# Shaping a helical minibinder against RuvC

The target was RuvC from *Rhodopseudomonas palustris*, a nuclease that resolves Holliday junctions in DNA. The binding site lay mainly on two helical segments and the loop between them, and the binder was a 73-residue helical protein. All structures and binding changes described here were computed by a model, not measured.

Target sequence: MTQPPNRQPVRILGIDPGLRRTGWGVIESEGNRLVFIGCGSVEPPDTLPLAERLLAIHRGLAKVLADFAPDEAAVEQTFVNKDAGATLKLGQARGVAMLAPAMVGLSVAEYAPNLVKKTVVGAGHADKNQIQMMLKILLPKAEPPSADAADALAVAITHAHHRVAAARLKAVGA

Starting binder: DKLEILQEEAVKLMQLFFNAKEEGADIDVILEILRKILRVAKLIAKETGNDEIYRAIKELYTERKEKKERRNQ

Backbone model:
């Protein structure tokens, strides 16, 4: 292939994992055009045991997958922080966030937070306000109800920009 | 179609602004980029009836212009 497929829309699910709140966002991408489809978050009750909170995340994402039928999925990578307990719980939520789309046969790409920021804002250390400002321009119909939903849309946009390169690397076995 | 072109230009200019800011670009470069964004944002507001982007960028421009004026005093 000398060029990527052009003008064929692809529907992308972006996920910002979190045990308390997992953000999701769905867009369509065709060339440089981005179209907002939907966004939201899954918020398991914090009174539930861990396993039931993880199950709630899985079930919420399974519903999104069924309702929107995305073609590809993208999840934000986790950085280890000083709080080992919080890092472990985020890793558990992230595992579920990757598993759900994989179970329905989607490829699941991963993107570092600084790449998400660089792609959306043009700067690797962008703050939340800068991301939200760019989302208003990039996806004017989106009204994300939470920062996690906004971040999930940013992950989806990042995938839209990088998906051809990511697919080529995977096919080569890199 | 016309709106899509304006929005693509606004994205490129906003990304240039944020990148230049992170790289520590000269204040005159920052102000020039913001002026270009204002022109595009004004056209977007005319096409959509929504001046939210224009107002936000004008605030950034005013802050930076005031910073330059204080430095020159």
């Amino acid at each position: 292939m000398t060029q990527p497929p052009n003008r064929q829309p692809v529907r992308i699910l972006g996920i910002d994992p979190g045990l308390r709140r997992t953000g999701w966002g769905v867009i369509e991408s065709e060339g440089n055009r981005l179209v907002f489809i939907g966004c939201g978050s899954v918020e398991p009750p914090d009174t539930l045991p861990l396993a039931e909170r993880l199950l709630a995340i899985h079930r919420g994402l399974a519903k999104v997958l069924a309702d929107f039928a995305p073609d590809e999925a993208a999840v934000e990578q986790t950085f280890v922080n000083k709080d080992a307990g919080a890092t472990l719980k985020l890793g558990q939520a992230r595992g579920v966030a990757m598993l759900a789309p994989a179970m329905v046969g989607l490829s699941v790409a991963e993107y570092a937070p600084n790449l998400v920021k660089k792609t959306v804002v043009g700067a690797g250390h962008a703050d939340k306000n800068q991301i939200q400002m760019m989302l208003k321009i990039l996806l004017p119909k989106a009204e994300p109800p939470s920062a996690d939903a906004a971040d999930a849309l940013a992950v989806a946009i990042t995938h839209a920009h990088h998906r051809v390169a990511a697919a080529r690397l995977k096919a080569v076995g890199a | 179609d016309k709106l899509e072109i304006l929005q693509e230009e606004a994205v490129k200019l906003m990304q240039l602004f944020f990148n230049a800011k992170e790289e520590g670009a000269d204040i005159d470069v920052i102000l020039e980029i913001l002026r270009k964004i204002l022109r595009v944002a004004k056209l977007i507001a005319k096409e959509t009836g929504n001046d939210e982007i224009y107002r936000a960028i004008k605030e950034l421009y005013t802050e930076r212009k005031e910073k330059k004026e204080r430095r020159n005093q």

The site offered nonpolar side chains (V121, M133, M134, I137, L138), accessible backbone from T119 to H125, and positive charge at K136. Each trial made one replacement in the current lead, the best design up to that point.

## Along the first helix and beyond

The first trial, N19S, replaced a binder asparagine that hydrogen-bonded to the backbone of target G122. At first pass, the replacement seemed neutral for predicted binding, and the starting design remained the current lead. The shorter serine only grazed G122 and A123, suggesting that the lost bond had contributed little.

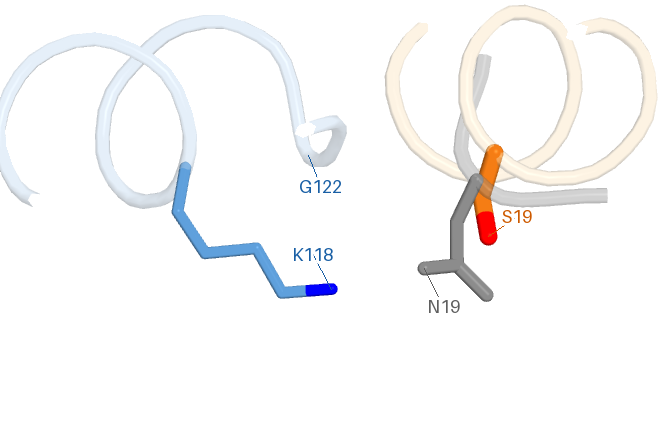
N19S near target K118 and G122, with the old side chain in gray, the new one in orange and target residues in blue. Only one of the repeated predictions is pictured each time, with dashes for its possible hydrogen bonds; the text follows the consensus of the predictions, so the two can differ.

N19Y exchanged the same hydrogen-bonding asparagine for a large aromatic residue. If tested, this variant would be expected to come out level with the current lead. Tyrosine merely brushed G122, so the position apparently had room for a ring but offered it little to rest on.

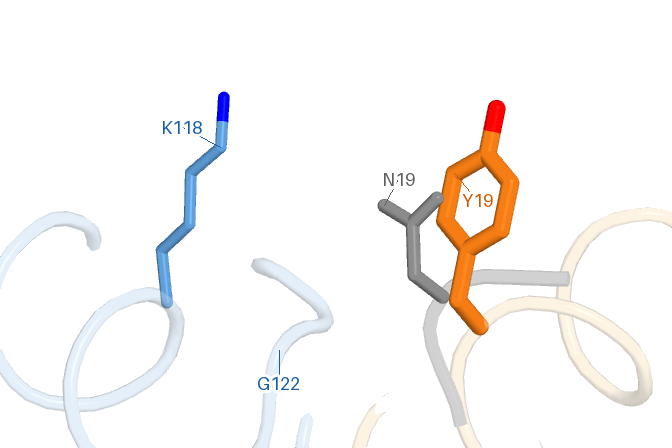
N19Y beside target K118 and G122.

Q7R replaced a binder glutamine in marginal contact with target I137 and P140. The model rated it better than the current lead, and it was carried forward. Arginine settled against P140, probably because its longer side chain could reach the proline ring and lie along it.

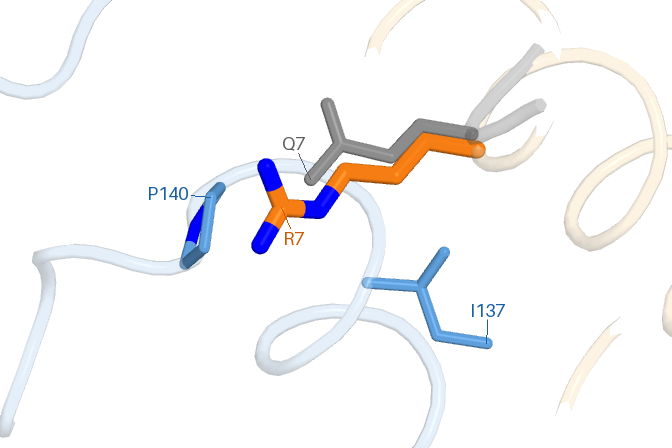
Q7R with target I137 and P140.

K67R altered a lysine in the binder's third helix that had no lasting contact with RuvC. The predicted outcome for target engagement was no change, and K67 stayed. Arginine kept the positive charge and likewise remained clear of the target.

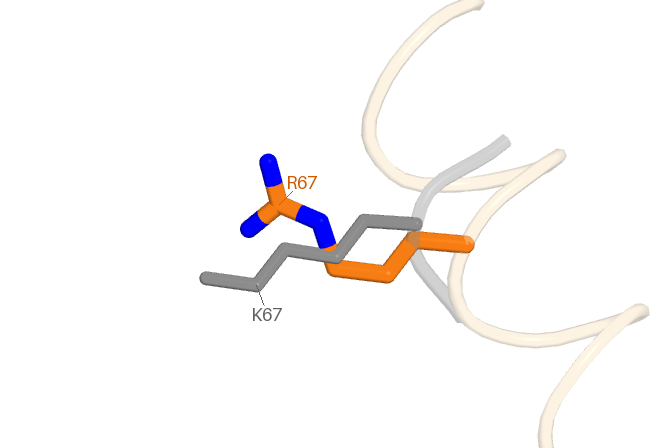
K67R, with no target residue close enough to be drawn.

M14F replaced a first-helix methionine that lay against target M133 and M134. Compared with the current lead, predicted binding was weaker, and the replacement was dropped. Phenylalanine touched both methionines and added I137, so the contacts alone did not explain the loss. A rigid ring may have fitted this surface less comfortably than a flexible chain.

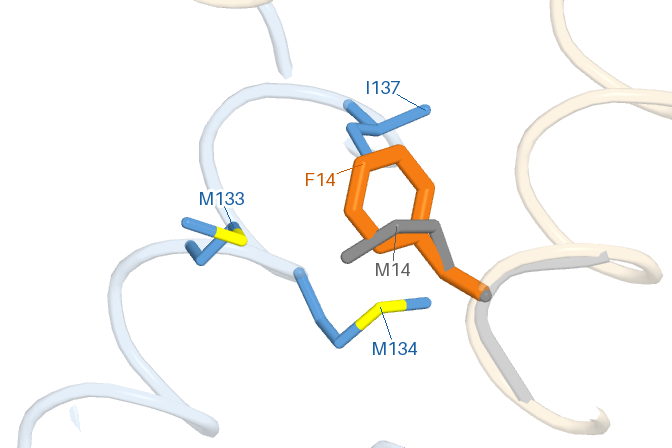
M14F with target M133, M134 and I137.

E4D shortened a binder glutamate that, in the current lead, only skimmed target R33. After the replacement, the model suggested that the binder would bind as before, and E4 was retained. Aspartate was just as loosely associated with R33. Despite their opposite charge to arginine, neither acid formed a salt bridge.

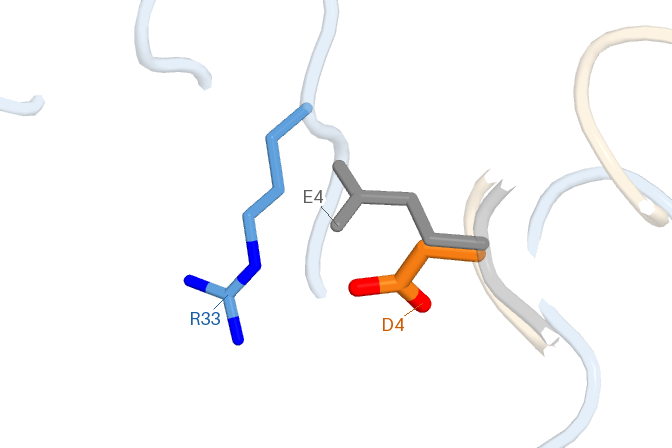
E4D near target R33.

## Around K136 and the glycine-rich loop

E52S replaced a third-helix glutamate that rested against target K136 and formed a salt bridge with it. This seemed to hurt predicted binding severely, and it was rejected. Serine, short and uncharged, lost touch with the target. Contacts appeared elsewhere, from binder A10 and M14 to target I137 and from binder I57 to target M133, but they evidently could not make up for the missing charge pair.

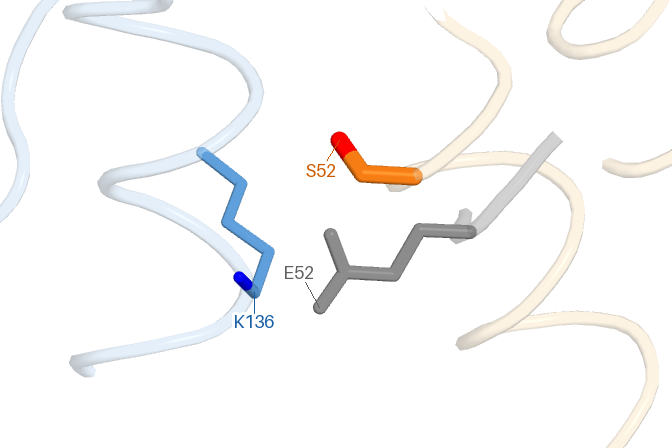
E52S beside target K136.

E22K reversed the charge of a first-helix glutamate that lay against target A123 and hydrogen-bonded to the backbone of G124 and H125. In a test, the variant would be expected to fall far behind the current lead, so E22 stayed. Lysine made no persistent contact with RuvC, although binder M14 picked up target I137. A carboxylate can accept hydrogen bonds from backbone NH groups and lysine cannot, which probably cost the binder its hold on this part of the loop.

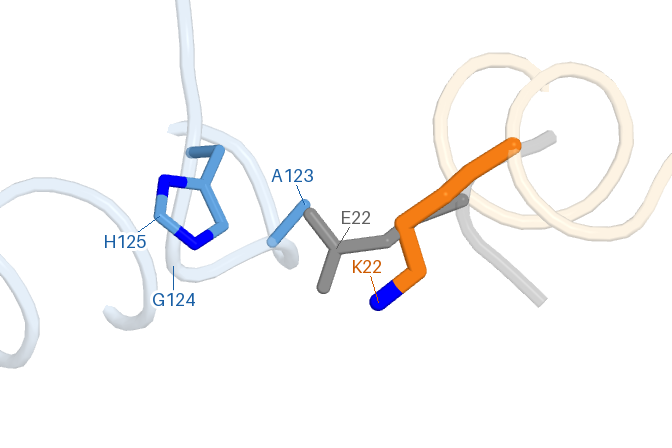
E22K with target A123, G124 and H125.

K46E reversed a charge in the binder's second helix, at a lysine that did not engage the target. The model judged it equivalent to the current lead, which stood. Glutamate also stayed out of the interface. Set beside E22K, this suggested that the cost of reversing a charge depended on its local partners.

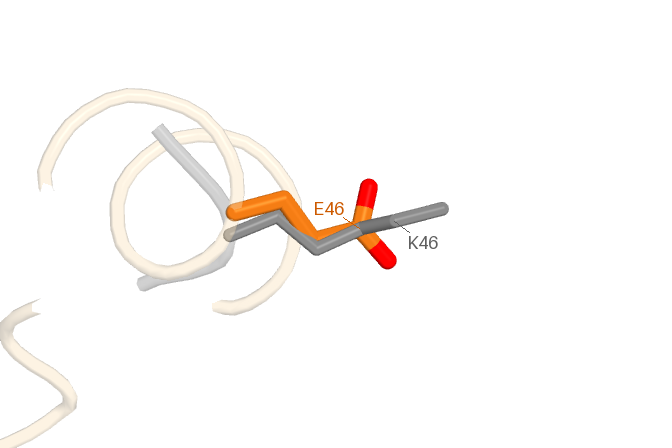
K46E, with no target residue near enough to show.

F18G removed a first-helix ring that nestled against target V121, Q130 and M134. The predicted outcome for target engagement was a large loss, and F18 was kept. Glycine only grazed V121, G122, A123 and Q130, and binder Q15 lost its packing against G122. Binder K21 gained a hydrogen bond to target Q130, while binder A10 and I57 met target I137 and M133, respectively. These additions apparently could not replace the nonpolar surface buried by the ring, and glycine may also have loosened the helix.

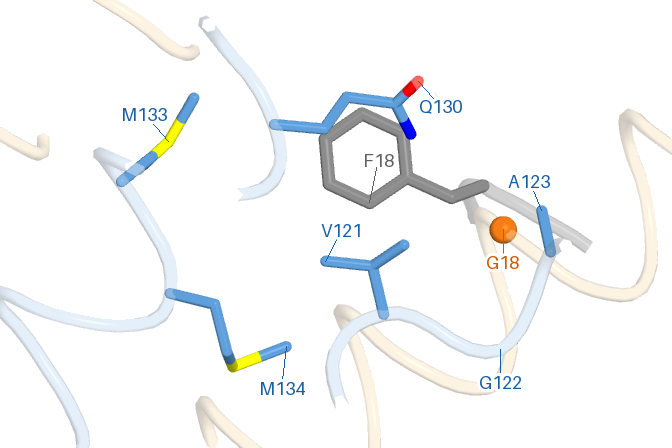
F18G with target V121, G122, A123, Q130, M133 and M134.

E52R put a positive residue in place of the binder glutamate paired with target K136. Against the current lead, modelled binding was far weaker, and the replacement was discarded. Arginine brought a like charge close to K136. Because neutral serine had also fared badly, loss of the salt bridge was the likely common cause, with repulsion a possible further burden here.

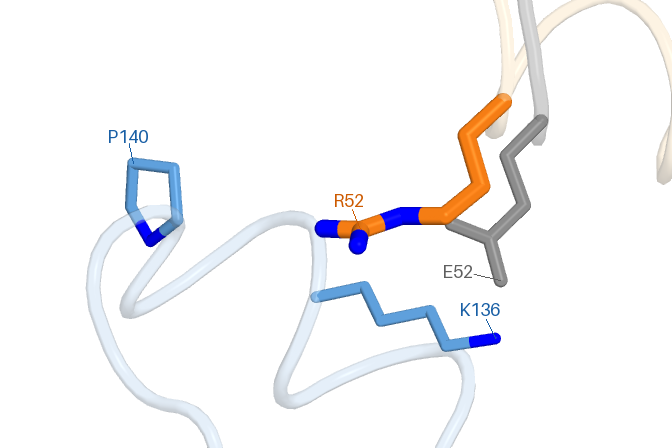
E52R near target K136 and P140.

## The second helix and the interface rim

I37A trimmed an isoleucine in the binder's second helix that made no sustained contact with RuvC. After the replacement, the binder was predicted to bind more tightly, and Q7R+I37A became the current lead. Alanine did not reach the target either, but binder E22 gained a further hydrogen bond to target H125, and binder L60 came to rest on target M133. The effect was presumably indirect, perhaps because a smaller side chain let the helices settle differently.

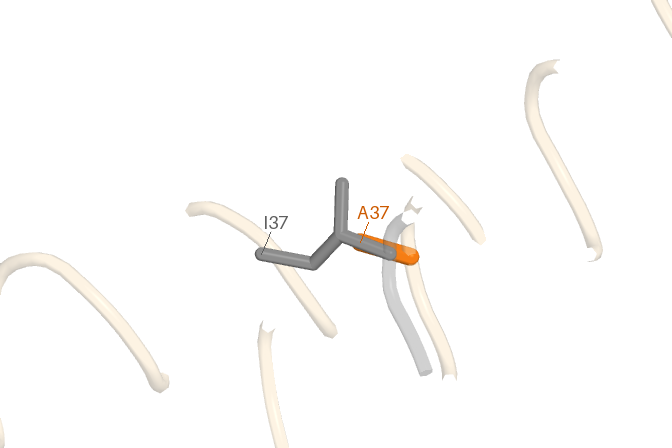
I37A, with no target residue within drawing range.

N19S was then tried in this new background, where binder N19 still bonded to the backbone of target G122. It again seemed neutral for predicted binding and was not adopted. Serine made only glancing contact with G122, and binder E22 lost its added bond to H125. That bond was therefore unlikely to account by itself for the benefit of I37A.

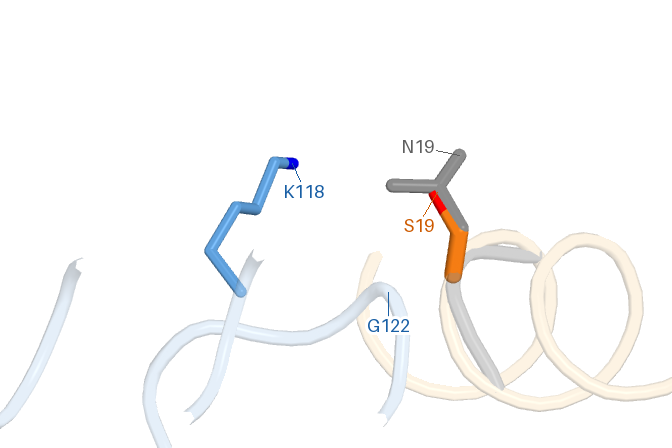
N19S in the Q7R+I37A background, beside target K118 and G122.

E32S replaced a second-helix glutamate of the binder that lay outside the interface. If tested, it would be expected to match the current lead, so E32 remained. Serine found no partner on RuvC either, which probably explained why this charge was dispensable.

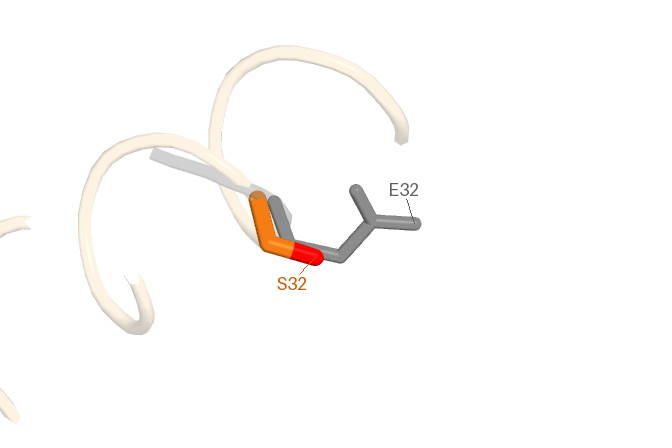
E32S, with no target residue close enough to appear.

E4R reversed the charge of the binder glutamate that skimmed target R33. The model rated it equivalent to the current lead, and it was not carried forward. The new arginine lay against R33 despite their like charges. With glutamate, aspartate and arginine all performing similarly, this peripheral contact appeared to matter little.

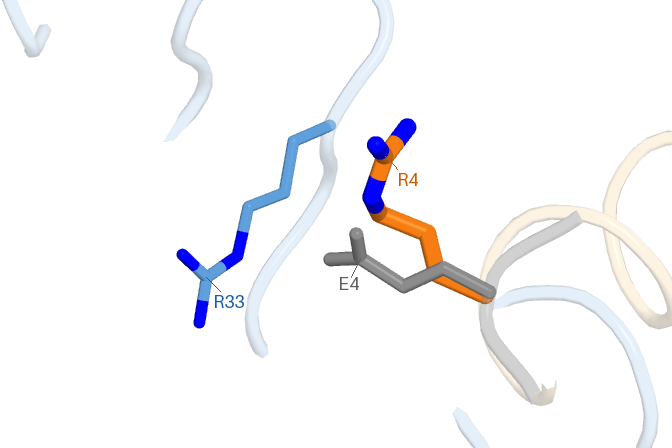
E4R beside target R33.

## What the site asks of a binder

The best design overall was Q7R+I37A. It was predicted to bind far better than the starting design, and its interface was modelled with confidence.

Final binder: DKLEILREEAVKLMQLFFNAKEEGADIDVILEILRKALRVAKLIAKETGNDEIYRAIKELYTERKEKKERRNQ

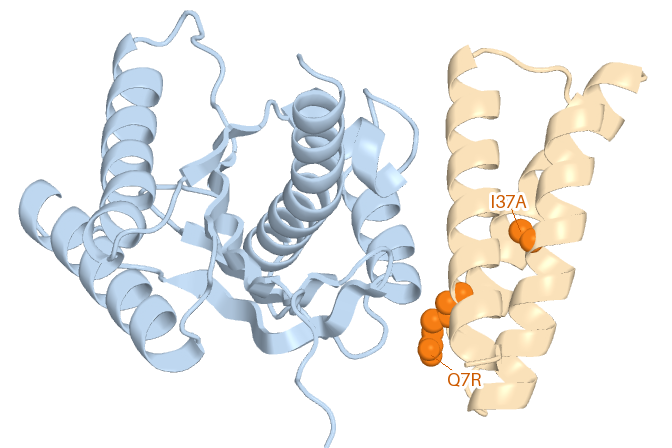
The final complex, with the target in pale blue, the binder in pale orange and the side chains changed by Q7R+I37A as orange spheres.

The predictions favored keeping three binder residues above all: F18, a bulky nonpolar group against target V121, Q130, M133 and M134; E22, a hydrogen-bond acceptor for the G124 and H125 backbone; and E52, a negative partner for K136. They also preferred flexible methionine to phenylalanine at position 14, arginine reaching target P140 from position 7, and a small alanine at position 37, outside the interface.

Binder V11, I53, I57 and L60 completed the nonpolar contact with target M133, M134, I137 and L138, while binder Q15 bonded to the backbone of target T119 and V120. These five were never varied, so their importance remained untested. Binder positions 4, 19, 32, 46 and 67 tolerated the replacements tried. The predictions argued most strongly against removing the ring at position 18, placing lysine at position 22, or giving up the negative charge at position 52, even when new contacts appeared elsewhere.